# Fitting a nanobody to a bacterial DUF2171 protein

The surface that this nanobody covers on its target, a bacterial DUF2171 domain-containing protein, has three parts: a loop of lysine and threonine running into a strand, a second loop built around a proline, and a stretch of helix. All structures and effects on binding described here are computed by a predictive model, not measured.

Target sequence: MPDTSQIKEHMDVISSDKKTVGKVDHLEGADKIKLTKQSSPDGDHHHFIPVAWIDHVDQHVHLTKSGADITAHWEHEGRK

Starting nanobody: EVQLVESGGGLVQAGGSLRLSCVASGIAIDDWWHAWYRQPPGNERDWVATIVYGTLYYADSVKGRFTVSRDNAKNTLYLQMNSLEPEDTATYYCWDQNNQIWGQGTLVTVSS

In silico complex, binder last:
């Protein structure tokens, strides 16, 4: 598991192909990053990034997945 | 140098249609995340629609009436607005997620 101790609120989350995915809201449990609501394409629900998708963390959270893979597979809060 | 410019706003009667355009310069309208927002007079800016790759998202208030699309070759994002209502009156802004920038806005006024 990547070390998540460096992940802070408001850090940018960047795809492997350098797309800005969103900003960190907080860590959810041991295994997910919850993104801010403003980082949701539907403007209404939070999305989650598995910690397993982290490539490395510097001033930003860098993922191993492309923007296409992320938006196709990321978990979101349930919509009714 | 880097900017988004909306156009196509104006005065239209209720039940009418308008097509808004957002032309980018200095950046590309690519397949990543682009959106439309609107700010009604005296109110906060509200989300309207998003296009990310081939997936389209709409606010409940505009579903079935508005369609977002883009033409990457023309570097342009579109919003087709049908069955317009007075409550659709607002300044409409386009948004580019990758560069975190707004356009300058185009005013849409829907008269009853």
């Amino acid at each position: 598991m990547p070390d998540t101790s460096q992940i802070k609120e408001h850090m940018d989350v960047i795809s492997s192909d350098k797309k800005t995915v969103g900003k960190v809201d907080h860590l959810e449990g041991a295994d997910k990053i919850k993104l801010t609501k403003q980082s949701s394409p539907d403007g209404d629900h939070h999305h989650f990034i598995p910690v397993a998708w982290i490539d490395h963390v510097d001033q930003h959270v860098h993922l191993t997945k492309s923007g296409a893979d992320i938006t196709a597979h990321w978990e979101h809060e349930g919509r009714k | 140098e880097v900017q988004l410019v909306e156009s196509g706003g104006g005065l239209v009667q209720a039940g009418g249609s308008l097509r808004l355009s957002c032309v980018a310069s200095g950046i590309a309208i690519d397949d990543w995340w682009h959106a439309w927002y609107r700010q009604p007079p005296g109110n906060e800016r509200d989300w309207v629609a998003t296009i990310v790759y081939g997936t389209l998202y709409y606010a409940d208030s505009v579903k079935g009436r508005f369609t977002v699309s883009r033409d990457n070759a023309k570097n342009t994002l579109y919003l087709q607005m049908n069955s317009l209502e007075p409550e659709d009156t607002a300044t409409y802004y386009c948004w580019d997620q990758n560069n975190q920038i707004w356009g300058q806005g185009t005013l849409v006024t829907v008269s009853s």

Residues are numbered sequentially along each chain, not by an antibody convention. At the start, the binder's Asp30 forms a salt bridge with target Lys19, and its Trp32 lies between the target's Lys19–Val21 segment and the helix. Binder Gln97 and Asn98 hydrogen-bond to that same segment, while binder Tyr53 meets the helix. The binder's Trp33, Trp47, Thr50, Val52 and Tyr57 gather around the target's Pro41 loop.

Each trial makes one or more swaps in the reference, meaning the best design so far, which is initially the starting nanobody.

## Trial 1: Y53G/Y57R/N98S

As a variant of the reference, Y53G/Y57R/N98S is predicted to be a much weaker binder. The swaps remove CDR2 rings that rest on target Gly67 and Ala68 and on Pro41 and Asp42, and shorten the CDR3 residue that hydrogen-bonds to target Thr20. The variant cannot be placed reliably on the target, and no single swap can be blamed.

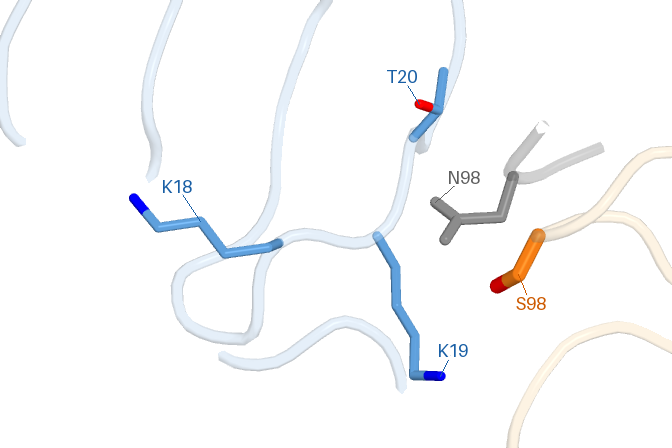
N98S, with the old side chain in gray, the new one in orange, and target Lys18, Lys19 and Thr20 in blue. In every panel, a dashed line is a polar contact in that particular model; the text goes by what most predictions agree on, which may be fewer bonds.

## Trial 2: N98P

Relative to the reference, N98P is expected to bind worse. Binder Asn98 hydrogen-bonds to target Thr20 through both backbone and side chain. Proline has neither a backbone NH nor a polar side chain, which may explain the loss, although no dependable model of the complex emerges.

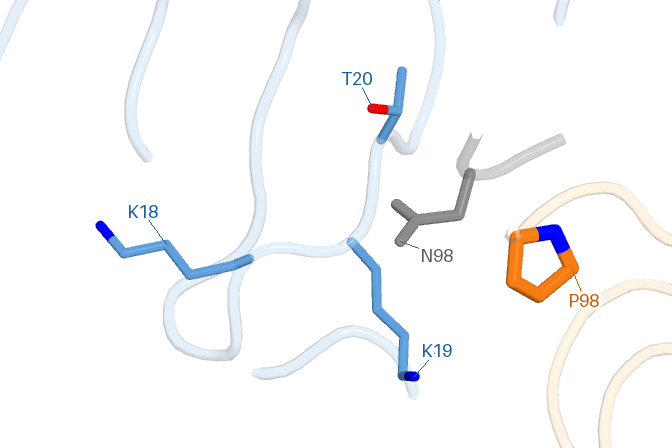
N98P beside target Lys18, Lys19 and Thr20.

## Trial 3: T50I/Y57T/N98K

Predicted binding under T50I/Y57T/N98K is severely impaired. The binder gives up the Thr50 hydroxyl that bonds to the backbone of target Pro41, the Tyr57 ring against the same loop, and the Asn98 amide facing target Thr20. Any of these could matter, and where the new side chains would lie is uncertain.

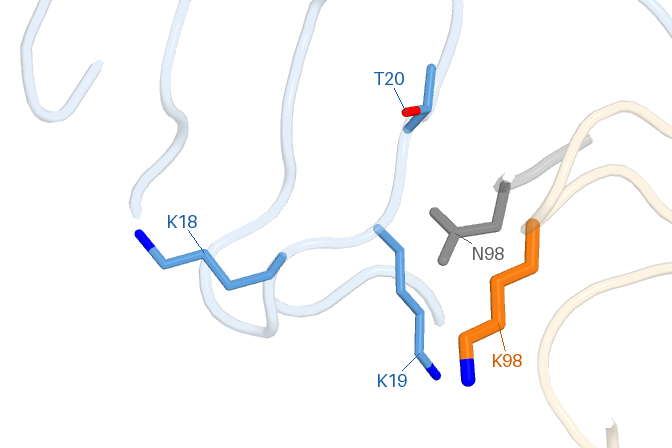
N98K near target Lys18, Lys19 and Thr20.

## Trial 4: W32L/W33E/Q97Y

The W32L/W33E/Q97Y variant is modelled as a far weaker binder than the reference. Together, the CDR1 tryptophans touch all three parts of the site, and neither leucine nor charged glutamate offers so broad a face. Yet binder Gln97, which bonds to the backbone of target Val21, changes too, so the cause stays unresolved, as does the bound arrangement.

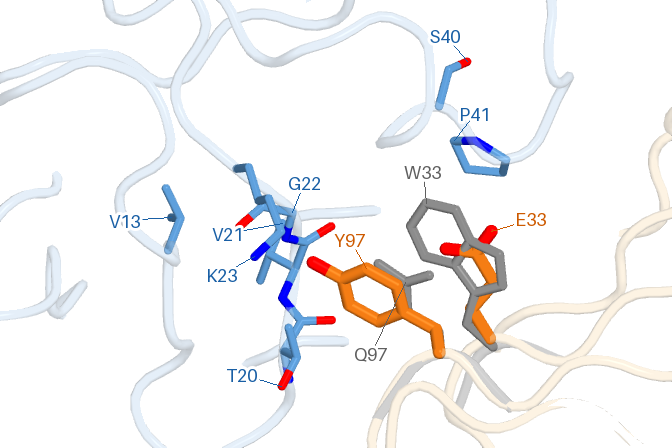
W33E and Q97Y, laid onto the earlier design's pose, with target Thr20, Val21, Ser40 and Pro41.

## Trial 5: Y57H

Compared with the reference, Y57H is predicted to bind about equally well. Histidine lies against target Pro41 and Asp42 just as tyrosine does, suggesting that a smaller flat ring suffices at this CDR2 position. With no clear gain, the swap is not kept.

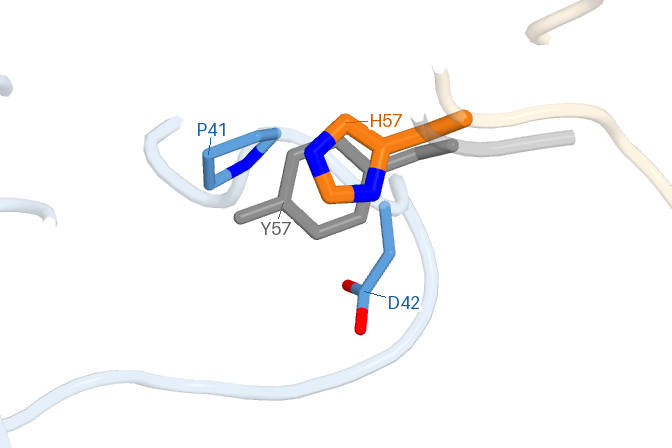
Y57H with target Pro41 and Asp42.

## Trial 6: N98R

Computed binding under N98R is greatly impaired. A compact, neutral amide bonded to target Thr20 becomes a long cation near target Lys18 and Lys19. Crowding and charge repulsion are both plausible, but there is no trustworthy complex in which to check them. The starting design remains the reference.

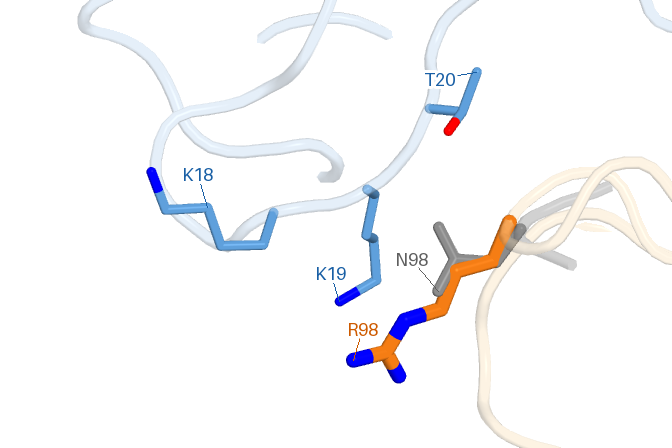
N98R alongside target Lys18, Lys19 and Thr20.

## Trial 7: V52I/N98Q

As a variant of the reference, V52I/N98Q is predicted to be a stronger binder. Binder Gln98 keeps the hydrogen bonds to target Thr20, adds another to the backbone of Lys18, and lies against Lys19 and Thr20. Its extra methylene seems to give the same amide chemistry a longer reach.

In CDR2, Ile52 touches target Pro41 as valine did, and the binder's framework Trp47 gains a hydrogen bond to that proline's backbone. The credit cannot be divided between the swaps, and both enter the new reference.

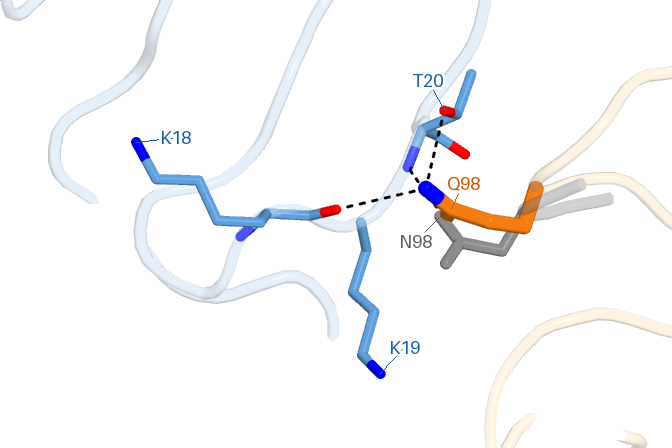
N98Q beside target Lys18, Lys19 and Thr20.

## Trial 8: I52M

Relative to the reference, I52M is expected to bind much the same. The flexible methionine touches target Thr71 as well as Pro41, and binder Trp47 picks up target Gly43. These added contacts bring no evident benefit, so isoleucine stays.

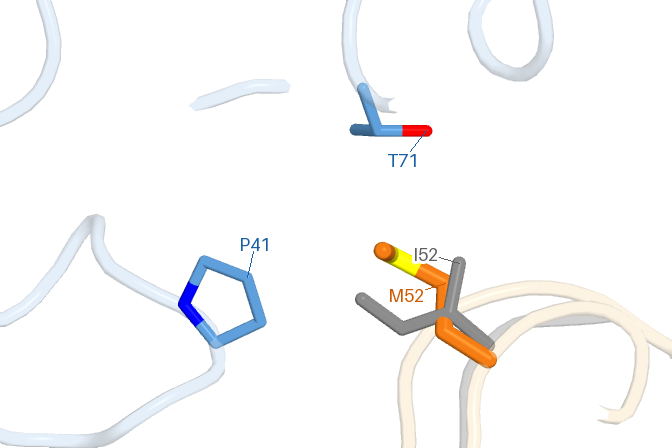
I52M with target Pro41 and Thr71.

## Trial 9: T50R/Y53W

Binding under T50R/Y53W is predicted to suffer heavily. Both swaps enlarge CDR2 residues: Thr50, which sits against target Pro41 and bonds to its backbone, and Tyr53, which touches target Ala68. The added bulk may not fit, though the variant's placement is too uncertain to tell.

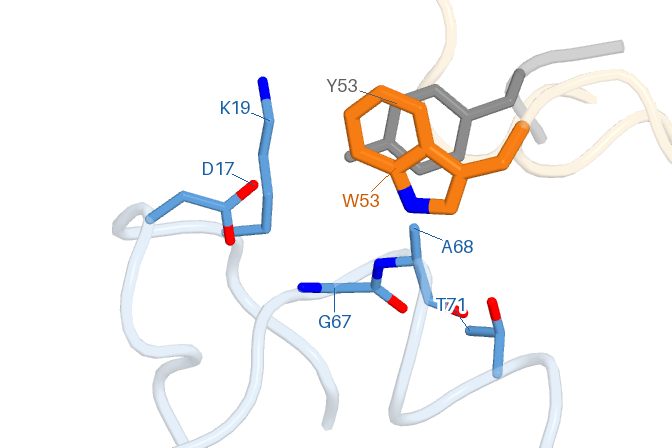
Y53W near target Lys19, Gly67, Ala68 and Thr71.

## Trial 10: T50Y/Q100M

The T50Y/Q100M variant is computed to be a weaker binder than the reference. In CDR3, Met100 settles against target Thr20, Gly22 and Lys23, a patch that glutamine only grazed. Binder Tyr50 touches target Pro41 and Asp42 but lacks threonine's hydrogen bond.

Nearby, binder Ile52 and Tyr57 lose target Pro41, and binder Trp33 loses target Ser39. This disturbance apparently outweighs the gains, which also include a bond from binder Tyr37 to the target's Pro41 backbone.

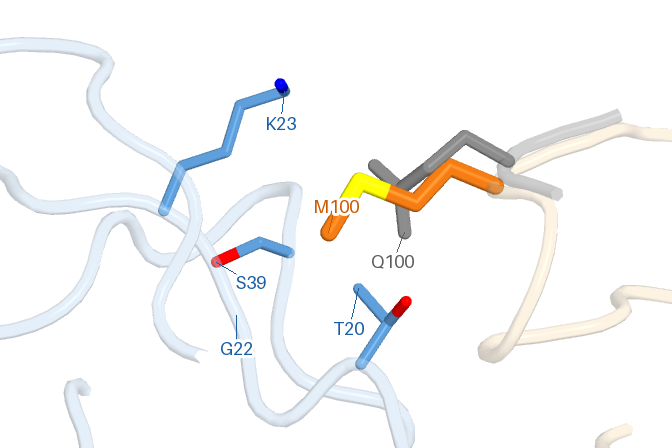
Q100M with target Thr20, Gly22, Lys23 and Ser39.

## Trial 11: T50R/Y53R/Y57F

Against the reference, T50R/Y53R/Y57F is predicted to bind far worse. Phenylalanine retains a ring at binder position 57, but long, charged arginines replace the threonine at target Pro41 and the tyrosine at target Ala68. Those small nonpolar partners seem ill suited to arginine, though no convincing complex is available to confirm it.

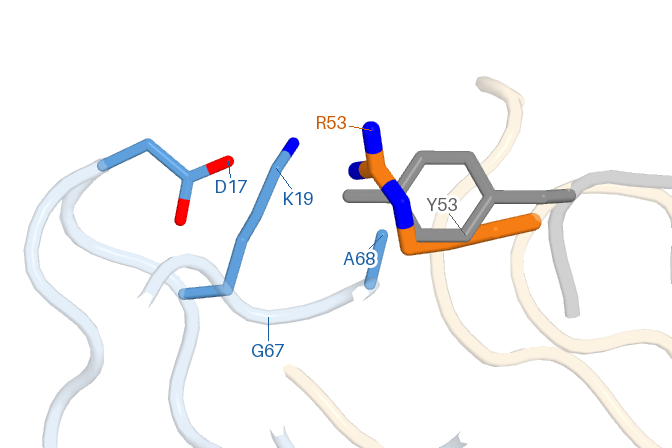
Y53R near target Asp17, Lys19, Gly67 and Ala68.

## Trial 12: Q98L

Modelled binding under Q98L is impaired. Leucine still touches target Lys19, and its backbone still bonds to target Thr20, but the side-chain hydrogen bonds to target Lys18 and Thr20 disappear. Because the two side chains are similar in size, this lone swap points to the value of the amide itself.

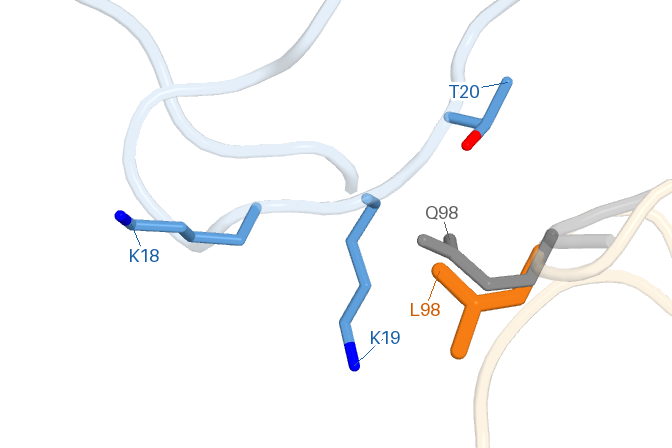
Q98L beside target Lys18, Lys19 and Thr20.

## Trial 13: Y53W

As a variant of the reference, Y53W is expected to be a weaker binder. Tryptophan keeps tyrosine's contact with target Ala68 and also reaches Lys19, so the contacts do not explain the decline. It is milder than with T50R/Y53W, implying that T50R does harm in that pair.

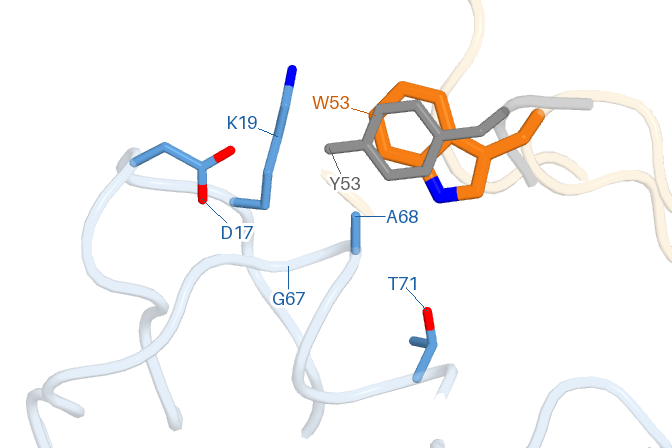
Y53W with target Asp17, Lys19, Ala68 and Thr71.

## Trial 14: W33H/T50W

Relative to the reference, W33H/T50W is predicted to bind much worse. Binder Trp33 spans target Ser39, Ser40, Pro41 and Trp74, while binder Thr50 bonds to the proline's backbone. Shrinking the first and enlarging the second may spoil the cradle around this loop, but the model settles on no clear arrangement.

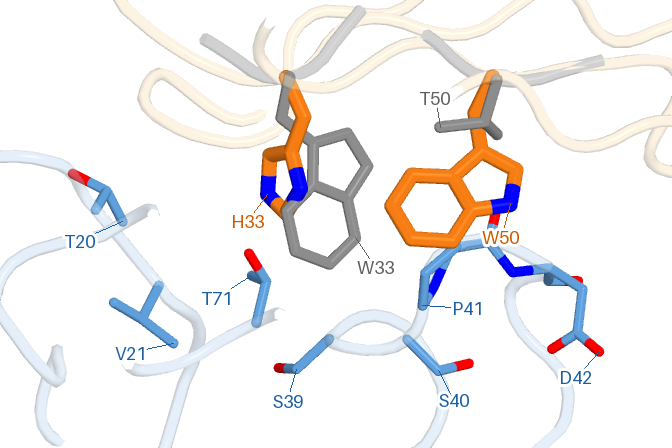
W33H and T50W, laid onto the earlier design's pose, with target Ser39, Ser40, Pro41 and Asp42.

## Trial 15: Q97Y

Predicted binding under Q97Y is improved. Tyrosine preserves this CDR3 position's hydrogen bond to the backbone of target Val21 and adds packing against that residue, a plausible source of the gain. Meanwhile, binder Ile52 shifts from target Pro41 to Thr71, and binder Gln98 loses some of its hydrogen bonding. Q97Y joins the reference.

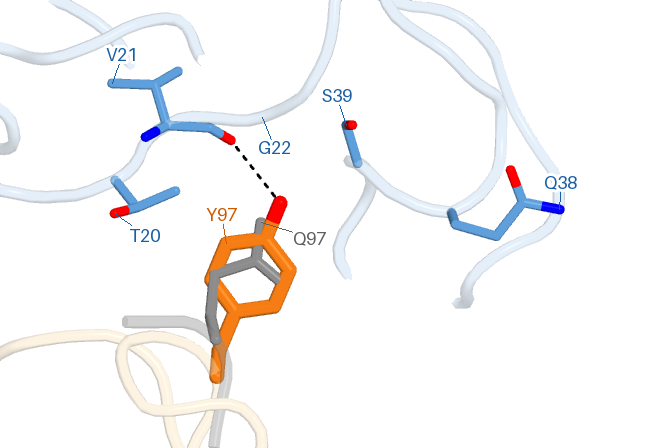
Q97Y with target Thr20, Val21, Gly22, Gln38 and Ser39.

## Trial 16: G54S/Y97H/Q100Y

The G54S/Y97H/Q100Y variant is modelled as a stronger binder than the reference. Where binder Gln100 made no lasting contact, Tyr100 hydrogen-bonds to target Asp12 and lies against Thr20 and Lys23. Its hydroxyl suits a carboxylate, and its ring can cover the nonpolar parts of threonine and lysine.

Binder His97 keeps the bond to target Val21 without tyrosine's packing, and binder Gln98 recovers its lost bonds. Position 54 in CDR2 has no consistent partner before or after. No swap is tested alone, and all three pass into the reference.

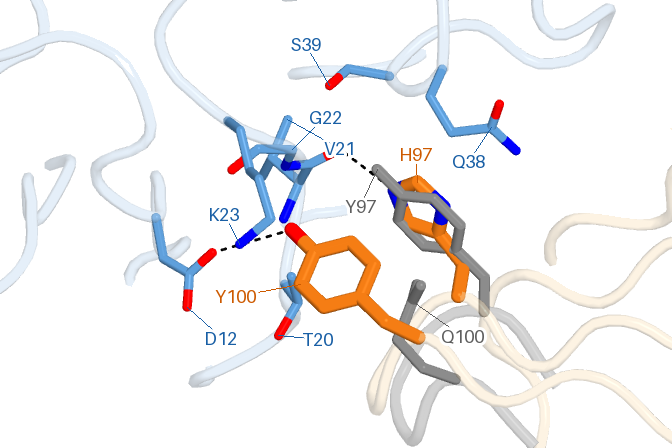
Y97H and Q100Y with target Asp12, Thr20, Val21 and Lys23.

## Trial 17: H97R

Compared with the reference, H97R is expected to bind far worse. Arginine abandons the backbone of target Val21, bonding instead to the backbones of Gln38 and Ser39 and touching Thr20 and Ser39. Glutamine, tyrosine and histidine all make the Val21 bond, and the new contacts appear unable to replace it. Histidine stays.

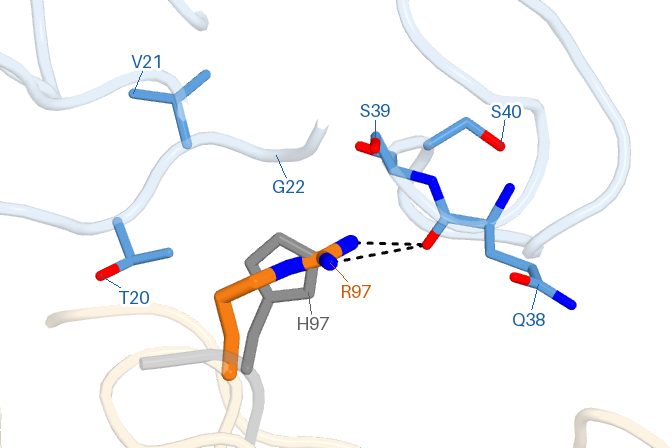
H97R with target Thr20, Val21, Gln38 and Ser39.

## The resulting design: V52I/G54S/Q97H/N98Q/Q100Y

The best design overall comes from trial 16 and is predicted to bind far better than the starting nanobody.

Final sequence: EVQLVESGGGLVQAGGSLRLSCVASGIAIDDWWHAWYRQPPGNERDWVATIIYSTLYYADSVKGRFTVSRDNAKNTLYLQMNSLEPEDTATYYCWDHQNYIWGQGTLVTVSS

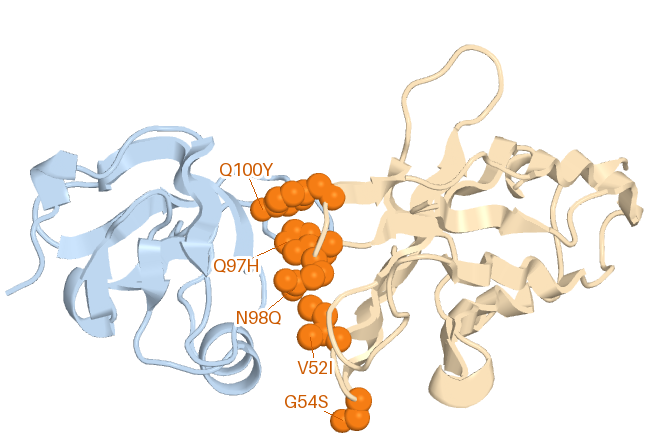
The whole final complex, with the target in pale blue, the binder in pale orange, and side chains that differ from the start as orange spheres.

## What this target asks of a binder

Along the target's Lys18–Lys23 segment, the predictions favor CDR3 side chains that hydrogen-bond to exposed backbone. Binder position 98 does best with an amide, glutamine in the final design, and position 97 with a histidine or tyrosine that reaches target Val21. Tyrosine at binder position 100 extends the interface to target Asp12, although its separate contribution is unknown.

Around target Pro41, the favored binder has a small, hydrogen-bonding threonine at 50, a hydrophobic isoleucine or methionine at 52, and a tyrosine or histidine ring at 57. It keeps its own Tyr53 on the helix, its Asp30 salt bridge, and the broad faces of its Trp32, Trp33 and Trp47, though of these only Tyr53 is tested alone.

The predictions disfavor arginine at binder position 97 or 98, proline or leucine at 98, and tryptophan at 53, as well as every tested combination that replaces Thr50 or a CDR1 tryptophan. Extra contact alone is a poor guide on this surface: the favored designs add it while keeping their hydrogen bonds to the backbones of target Thr20, Val21 and Pro41.